Student: The target is the archaeal sulfur carrier protein FdhD: MVERPIHRLVDGNVKPEFDDLAEESIVTLYSNGEIVVKLLATPLDLEDLAIGHIRCEGRGHVESLTLDGHDLHLNGNFVNRPTGDLLTAACGACTTGDIEQPLDLVSRTICLESDIGKMIDSMKEEQLLFSSTGGVHAAAVFNQNGDLLVVREDIGRHNAFDKAIGASVRGQFDAKILVLSSRIGWELVAKGVRSGVELIIAVGAISSAAEALARSSGITLVGFAASKNPAIIGDLSRIIDKPSSSG

The starting minibinder is: MEYDADRYSEKLVAIAERAQEKGLPVTLARIEDGDDITYVLTDSDGEDFYFRDEYIEDFSDKDIDQFVSEFA

Computed backbone of the complex, before any changes:
């Protein structure tokens, strides 16, 4: 991981800009001059947000984009449908038949070989907005050796997740293992399944609906991950207790 | 909301009190299954989050504040 804060905000006092960026803004995604979705988000890393949102909502892939203020103009092959219907209908609305359940299992390509506590600490060291404001959530991508690849922040936990996935797409690395500073609801698991995530580690709690989706899709969830007794759900083979190599 | 100290752990009571102080619309319930006690927090979207004392027994005051803030 190369330290990036100097190029991100190098020429000024970082704290005042971060404090301003904790505010919510309406971010609009366009395709061919038509609105795809409006998001209430922290106005930082907006290209990542847009790319990640399209991927996490199963809409397709963004080939290019242009940022104009808080408007993102996207080019790519997209399924043009209301995103809100899918998100708001995810809970008890399966009886309507409007929502496709993930039928395919997630891939099993990783096995985590690192200490979860150290990974959480690594993410916290890179939560620049949280350290300044205290009001935002984070999502971080790790490889299976426990190396931190990216951290993204947003006032909304779903937006932070989307940003982390978008960053992986733009950075051309796999997002198989995510660490979240927040709780895991059904929607975050669905986003993980759609985007190929295999393991989600959350500091917060796991909902019963998230647990059910994890068991049916084969994704692994860890909740209360900073606790001495974390909750581990789903495919346990992705987390193997190993003797300490420095022992 | 009224909390019976004989029914709820100290950490759980602190979580509930912090949620009330912040005006959060959370509901706390206790589920007994043999020797196991499970708590349920329901967020404003109606999603249920299950947990046990063992998950929160090492929470500091800062951890409690952080946990509660996630439901804001």
């Amino acid at each position: 991981m190369v330290e990036r804060p100097i190029h991100r905000l190098v020429d000024g006092n970082v704290k005042p800009e971060f404090d301003d960026l904790a505010e919510e803004s309406i971010v609009t995604l366009y395709s061919n001059g038509e609105i795809v979705v409006k998001l209430l988000a922290t106005p930082l890393d907006l290209e990542d947000l847009a790319i990640g949102h399209i991927r996490c909502e199963g809409r397709g892939h963004v080939e290019s984009l242009t940022l104009d203020g808080h408007d993102l103009h996207l080019n790519g092959n997209f399924v043009n449908r209301p995103t809100g219907d899918l998100l708001t209908a995810a809970c008890g609305a399966c009886t309507t038949g409007d929502i496709e359940q993930p039928l395919d299992l997630v891939s099993r390509t990783i096995c985590l070989e690192s200490d979860i506590g150290k990974m959480i600490d690594s993410m916290k060291e890179e939560q620049l907005l949280f350290s300044s404001t205290g009001g935002v959530h984070a999502a971080a991508v790790f490889n299976q050796n426990g190396d931190l690849l990216v951290v993204r922040e947003d006032i909304g936990r779903h937006n932070a997740f989307d940003k982390a996935i978008g960053a992986s797409v733009r950075g051309q690395f796999d997002a198989k293992i995510l660490v979240l500073s927040s709780r895991i609801g059904w929607e975050l698991v669905a986003k993980g399944v759609r985007s190929g995530v295999e393991l989600i580690i959350a500091v917060g709690a796991i909902s019963s609906a998230a647990e059910a989706l994890a068991r049916s899709s084969g994704i692994t969830l860890v909740g209360f991950a900073a606790s001495k007794n974390p909750a581990i759900i789903g495919d346990l083979s992705r987390i193997i207790d190993k003797p300490s190599s420095s022992g | 909301m009224e909390y019976d100290a004989d029914r709820y752990s100290e950490k759980l009571v602190a979580i509930a009190e912090r949620a009330q102080e912040k005006g959060l619309p959370v509901t706390l319930a206790r589920i007994e299954d043999g020797d196991d006690i499970t708590y349920v927090l329901t967020d404003s979207d109606g999603e249920d989050f299950y947990f046990r004392d063992e998950y929160i027994e090492d929470f500091s005051d800062k951890d409690i504040d952080q946990f509660v803030s996630e439901f804001a």

Tutor: Every structure and binding outcome here is computed rather than measured.

Student: Is the S69F variant predicted to bind more strongly or more weakly than the starting design?

Tutor: More weakly. The binder's S69, in helix 2, has no steady target contact, and with phenylalanine there the binder cannot be placed reliably. No lost contact explains this.

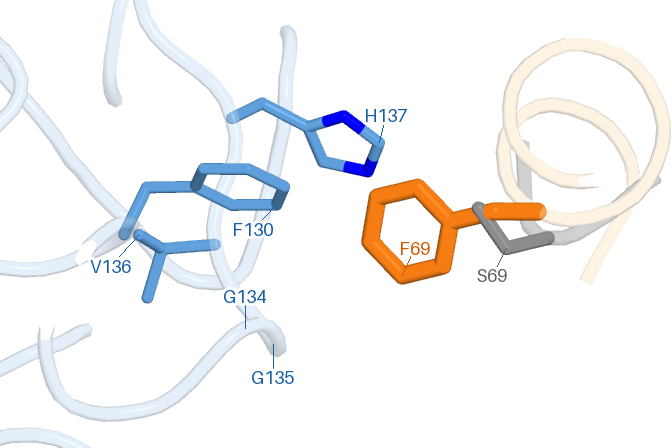
S69F near target F130, V136 and H137, with the old side chain gray, the new one orange and target residues blue. Throughout, dashed lines are the polar contacts of just the one model drawn; the description keeps to bonds found in a majority of the models.

Student: True or false: D43I would favor binding.

Tutor: False; it is predicted to disfavor binding greatly. The binder's D43, on strand 2, lies against target R183 and forms a salt bridge with it. The variant has no dependable pose, perhaps because isoleucine offers arginine no polar partner.

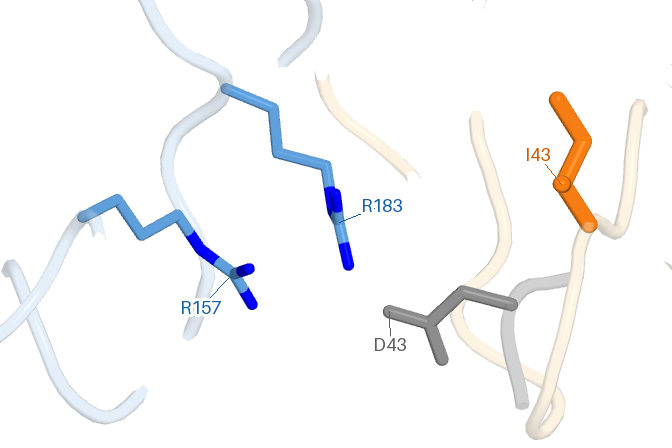
D43I laid onto the earlier design's pose, with target R157 and R183.

Student: Does D48E weaken the interaction?

Tutor: No, the modelled interaction tightens. Either residue on strand 3 makes a backbone-to-backbone hydrogen bond with target S208, so the contacts leave the gain unexplained. This variant becomes the parent sequence.

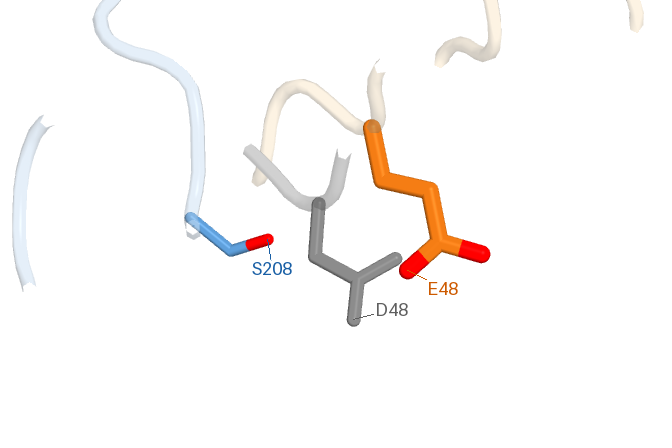
D48E beside target S208.

Student: Does Y50F/I56L/F67H/E70I bind more tightly than the parent sequence?

Tutor: No; predicted binding is far weaker. In the parent, Y50 rests on target S208, I56 and F67 on target F224, and E70 touches target H137, S182 and R183. No convincing pose remains, and no single swap can be blamed.

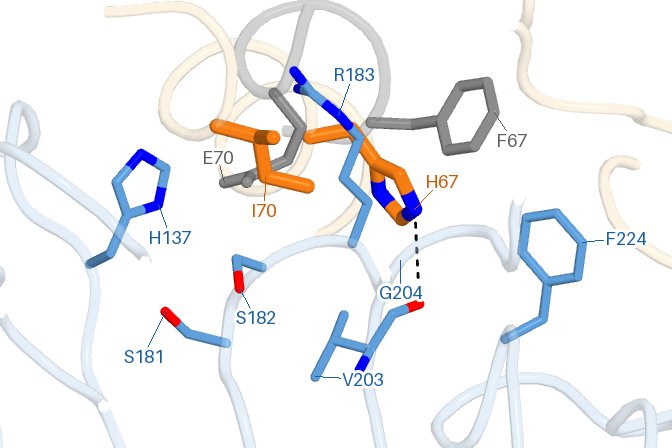
E70I and F67H, with target H137, S182, R183 and F224.

Student: How does E70A look for binding?

Tutor: Promising: predicted binding improves, so we keep it. Alanine gives up the hydrogen bond to target H137 but still sits on S182 and bonds to R183 through its backbone. The binder's E54 and E57 lose target N229, while its F59, Q66 and F67 gain packing on target S227, K124 and G204, respectively. A small side chain may let helix 2 settle better.

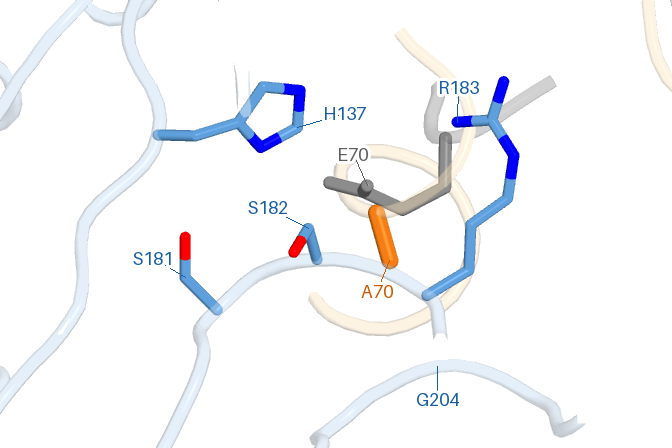
E70A, with target H137, S182 and R183.

Student: Is F49T/E54Q/K62E/F71E a stronger binder or a weaker one?

Tutor: A weaker one, by prediction. The binder's F49, on strand 3, covers target R183, A205, I206 and S207, whereas threonine reaches only A205. The binder's E47 also loses its hold on target G185, W186 and S207. These losses may outweigh E62's new salt bridge to target K124 and E71's hydrogen bond to the A205 backbone. Position 54 only grazes the target either way.

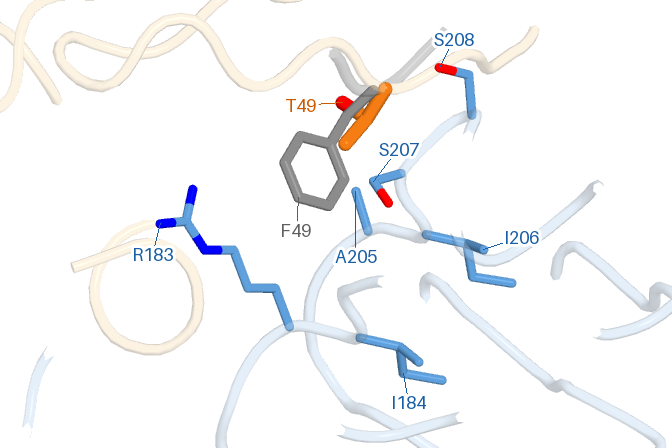
F49T, with target R183, A205, I206 and S207.

Student: True or false: Y55D would favor binding.

Tutor: False; it is expected to disfavor binding. The binder's loop residue Y55 lies across target F224, P230 and A231, with a backbone hydrogen bond to S227. Aspartate retains only F224, which neighboring I56 loses. A short, charged side chain probably covers this nonpolar patch poorly.

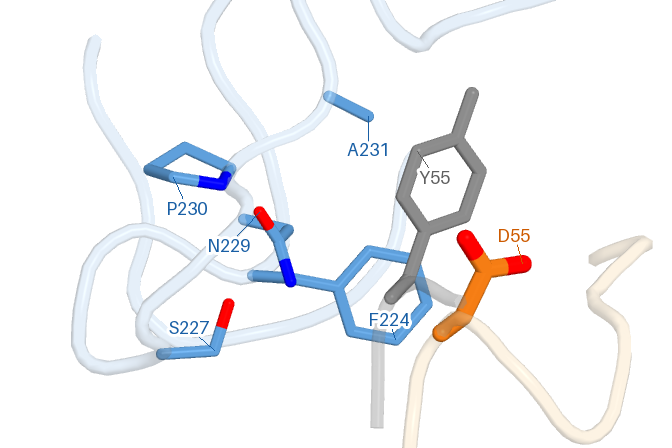
Y55D, with target F224, S227, P230 and A231.

Student: Does F67Q weaken the interaction?

Tutor: No, it is predicted to tighten, and the swap is carried forward. The binder's F67 rests on target G204, A205 and F224. Glutamine keeps F224 and hydrogen-bonds to the V203 backbone, suggesting that a polar tip suits this spot. The binder's F49 and F51 also gain packing, although Y55, D58 and Q66 give up some contacts.

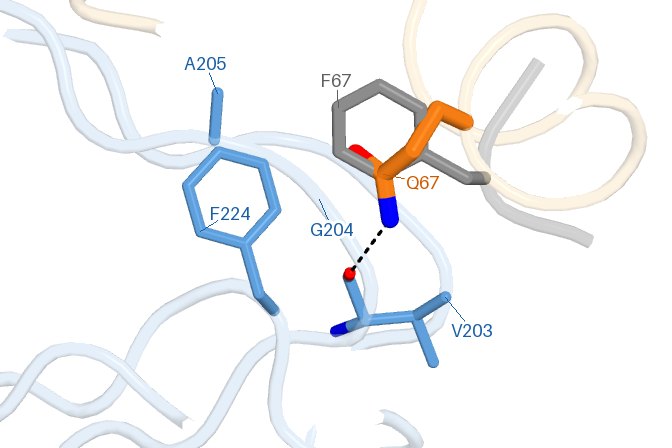
F67Q, with target V203, G204, A205 and F224.

Student: Does A70Q bind more tightly than the parent sequence?

Tutor: No; computed binding is much weaker. Glutamine adds a hydrogen bond to the target's S181 backbone and trades packing on V203 for G204. But the binder's F49 loses target I184 and G185, and its F71 loses a backbone bond to R183. As with glutamate, a longer side chain here seems to unsettle the surrounding fit.

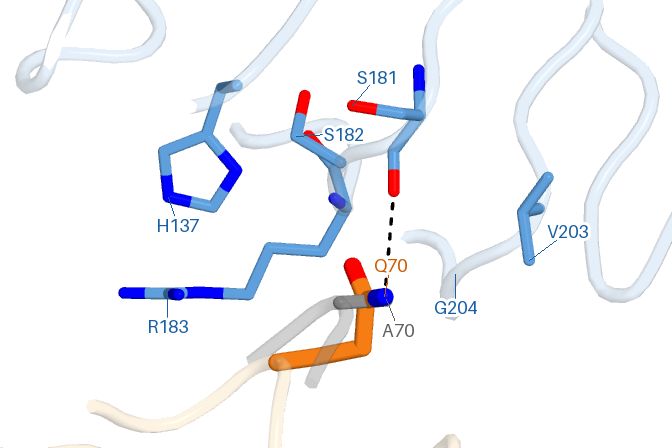
A70Q, with target S181, S182, R183 and G204.

Student: How does E47Q/I56Q/F71Q/A72L look?

Tutor: Very poor; predicted binding deteriorates sharply, leaving no reliable pose. In the parent, E47 hydrogen-bonds to target S207 and the W186 backbone, F71 engages R183, A72's backbone bonds to H137, and I56 just brushes F224. Changing E47 may be costly, but it is not tested alone.

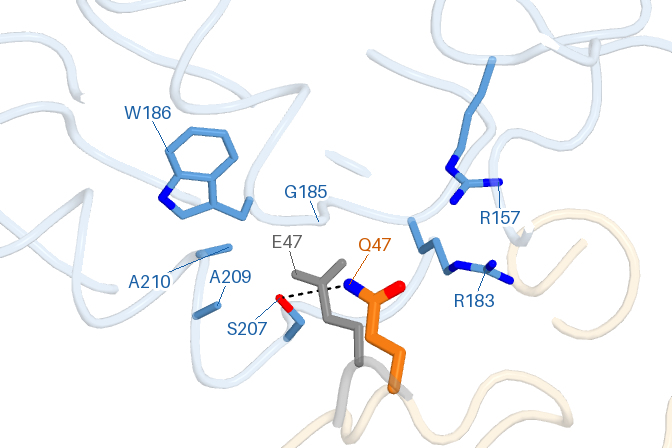
E47Q, with target G185, W186 and S207.

Student: Is F49V/E54G/A70R/A72S stronger or weaker than the parent sequence?

Tutor: Far weaker in the prediction, with no trustworthy placement. The parent's E54 barely reaches the target, and A72 bonds through its backbone. Likelier causes are valine being too small for F49's broad contact, or arginine crowding position 70 beside the target's positive R183, though neither is isolated.

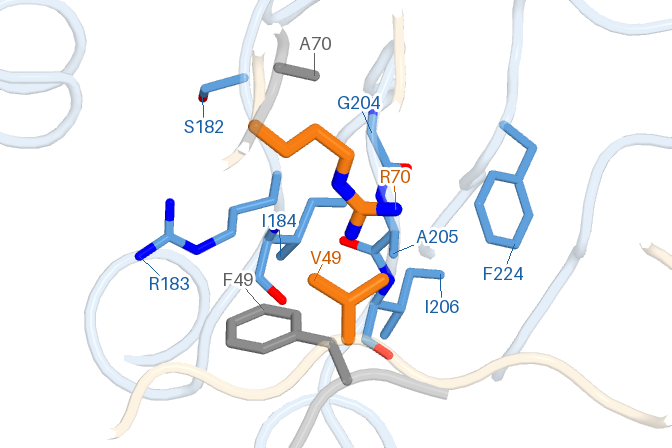
A70R and F49V laid onto the earlier design's pose, with target S182, R183, A205 and I206.

Student: True or false: E47M/E48Q/F49M/F71E would favor binding.

Tutor: False; it should strongly disfavor binding, and the modelled pose is uncertain. Methionine cannot reproduce E47's side-chain hydrogen bonds or F49's flat ring, which may disrupt strand 3. The parent's E48 bond to target S208 and F71 contact with R183 are also at stake, so the cause stays open.

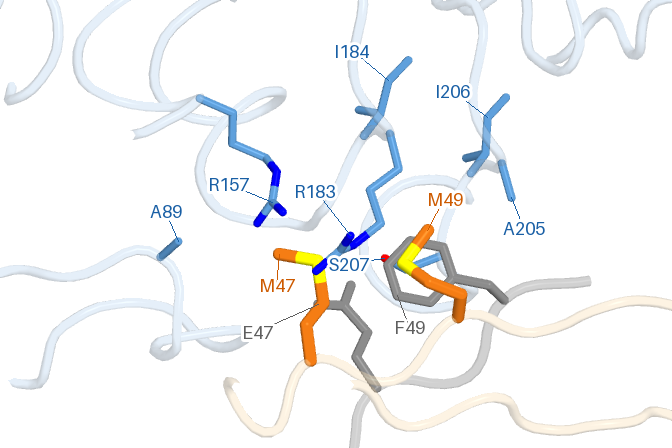
F49M and E47M, with target R183, I184, I206 and S207.

Student: Does D43Q/Y55H/S69Y/F71L weaken the interaction?

Tutor: No, the predicted interaction tightens, giving a new parent sequence. Q43 replaces the salt bridge to target R183 with a hydrogen bond, while the binder's D45 and E47 take up salt bridges to that arginine. H55 keeps target F224 and A231 and bonds to the N229 and P230 backbones. Where serine only brushed target H137, Y69 lies against F130 and H137 and bonds to the V136 backbone. L71 leaves R183, and its backbone bonds to target R157. No swap can take sole credit.

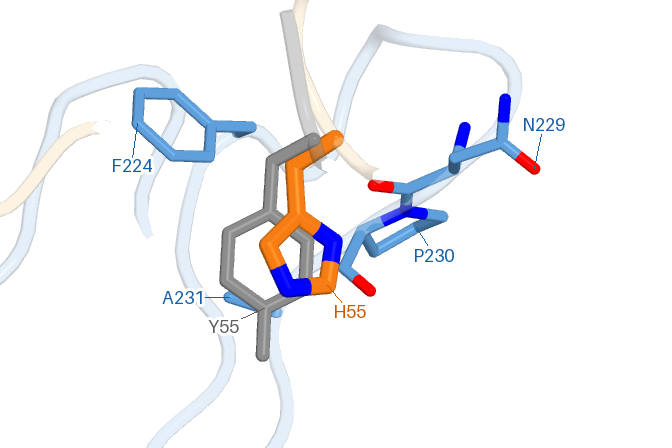
Y55H, with target F224, N229, P230 and A231.

Student: Does Y69F bind more tightly than the parent sequence?

Tutor: No, predicted binding is essentially unchanged, and tyrosine stays. Phenylalanine loses the bond to target V136 but keeps F130 and H137 and adds G135, so the hydroxyl appears dispensable. Since S69F fares worse in the starting design, a ring's value here probably depends on the surrounding residues.

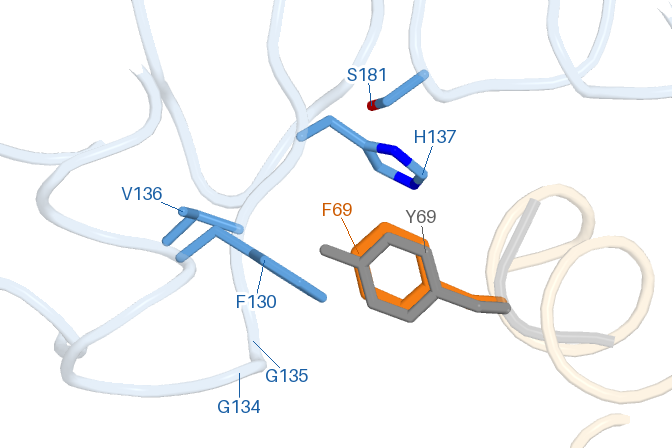
Y69F, with target F130, G135, V136 and H137.

Student: How does F59N look for binding?

Tutor: Poor; modelled binding falls steeply. The binder's loop residue F59 rests on target F224 and S227, while asparagine makes no lasting contact. The binder's Y50 and R52 also lose target E211, and H55 loses its bond to N229. The ring likely anchors this loop.

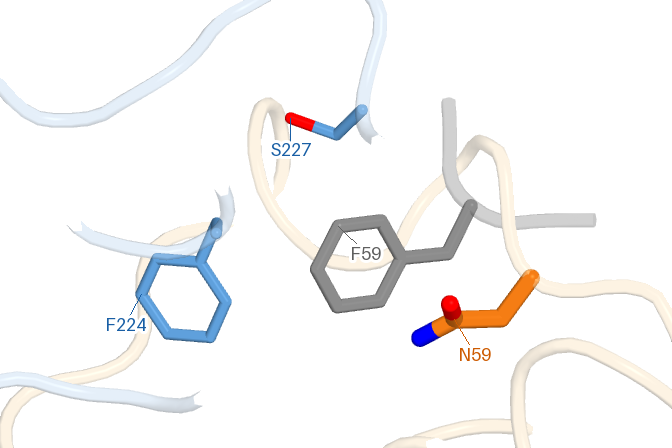
F59N, with target F224 and S227.

Student: Which design is best overall?

Tutor: The one carrying D43Q/D48E/Y55H/F67Q/S69Y/E70A/F71L, which has a confidently modelled interface and far better predicted binding than the start: MEYDADRYSEKLVAIAERAQEKGLPVTLARIEDGDDITYVLTQSDGEEFYFRDEHIEDFSDKDIDQQVYALA

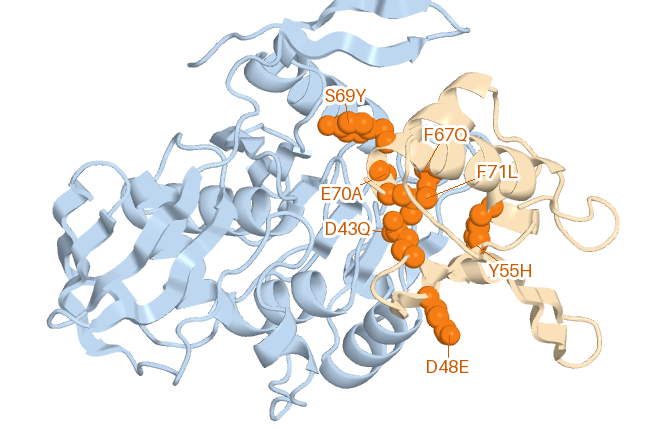
The final complex, with the target pale blue, the binder pale orange and side chains that differ from the start as orange spheres.

Student: What does this target want from a binder?

Tutor: The predictions favor binder strand 3 making backbone bonds to target I206 and S208, with glutamate at 48. They also appear to favor keeping E47's hydrogen bonds and F49's broad packing, though those positions change only in groups. Target R183 suits polar or acidic partners at binder positions 43, 45 and 47. Around target F224, the favored binder residues are rings at 55 and 59 and glutamine at 67. Helix 2 does best with a small alanine at 70 and, in the final setting, either tyrosine or phenylalanine at 69. The predictions argue against isoleucine at 43, short polar replacements for the rings at 55 and 59, and long side chains at 70, even when they add hydrogen bonds.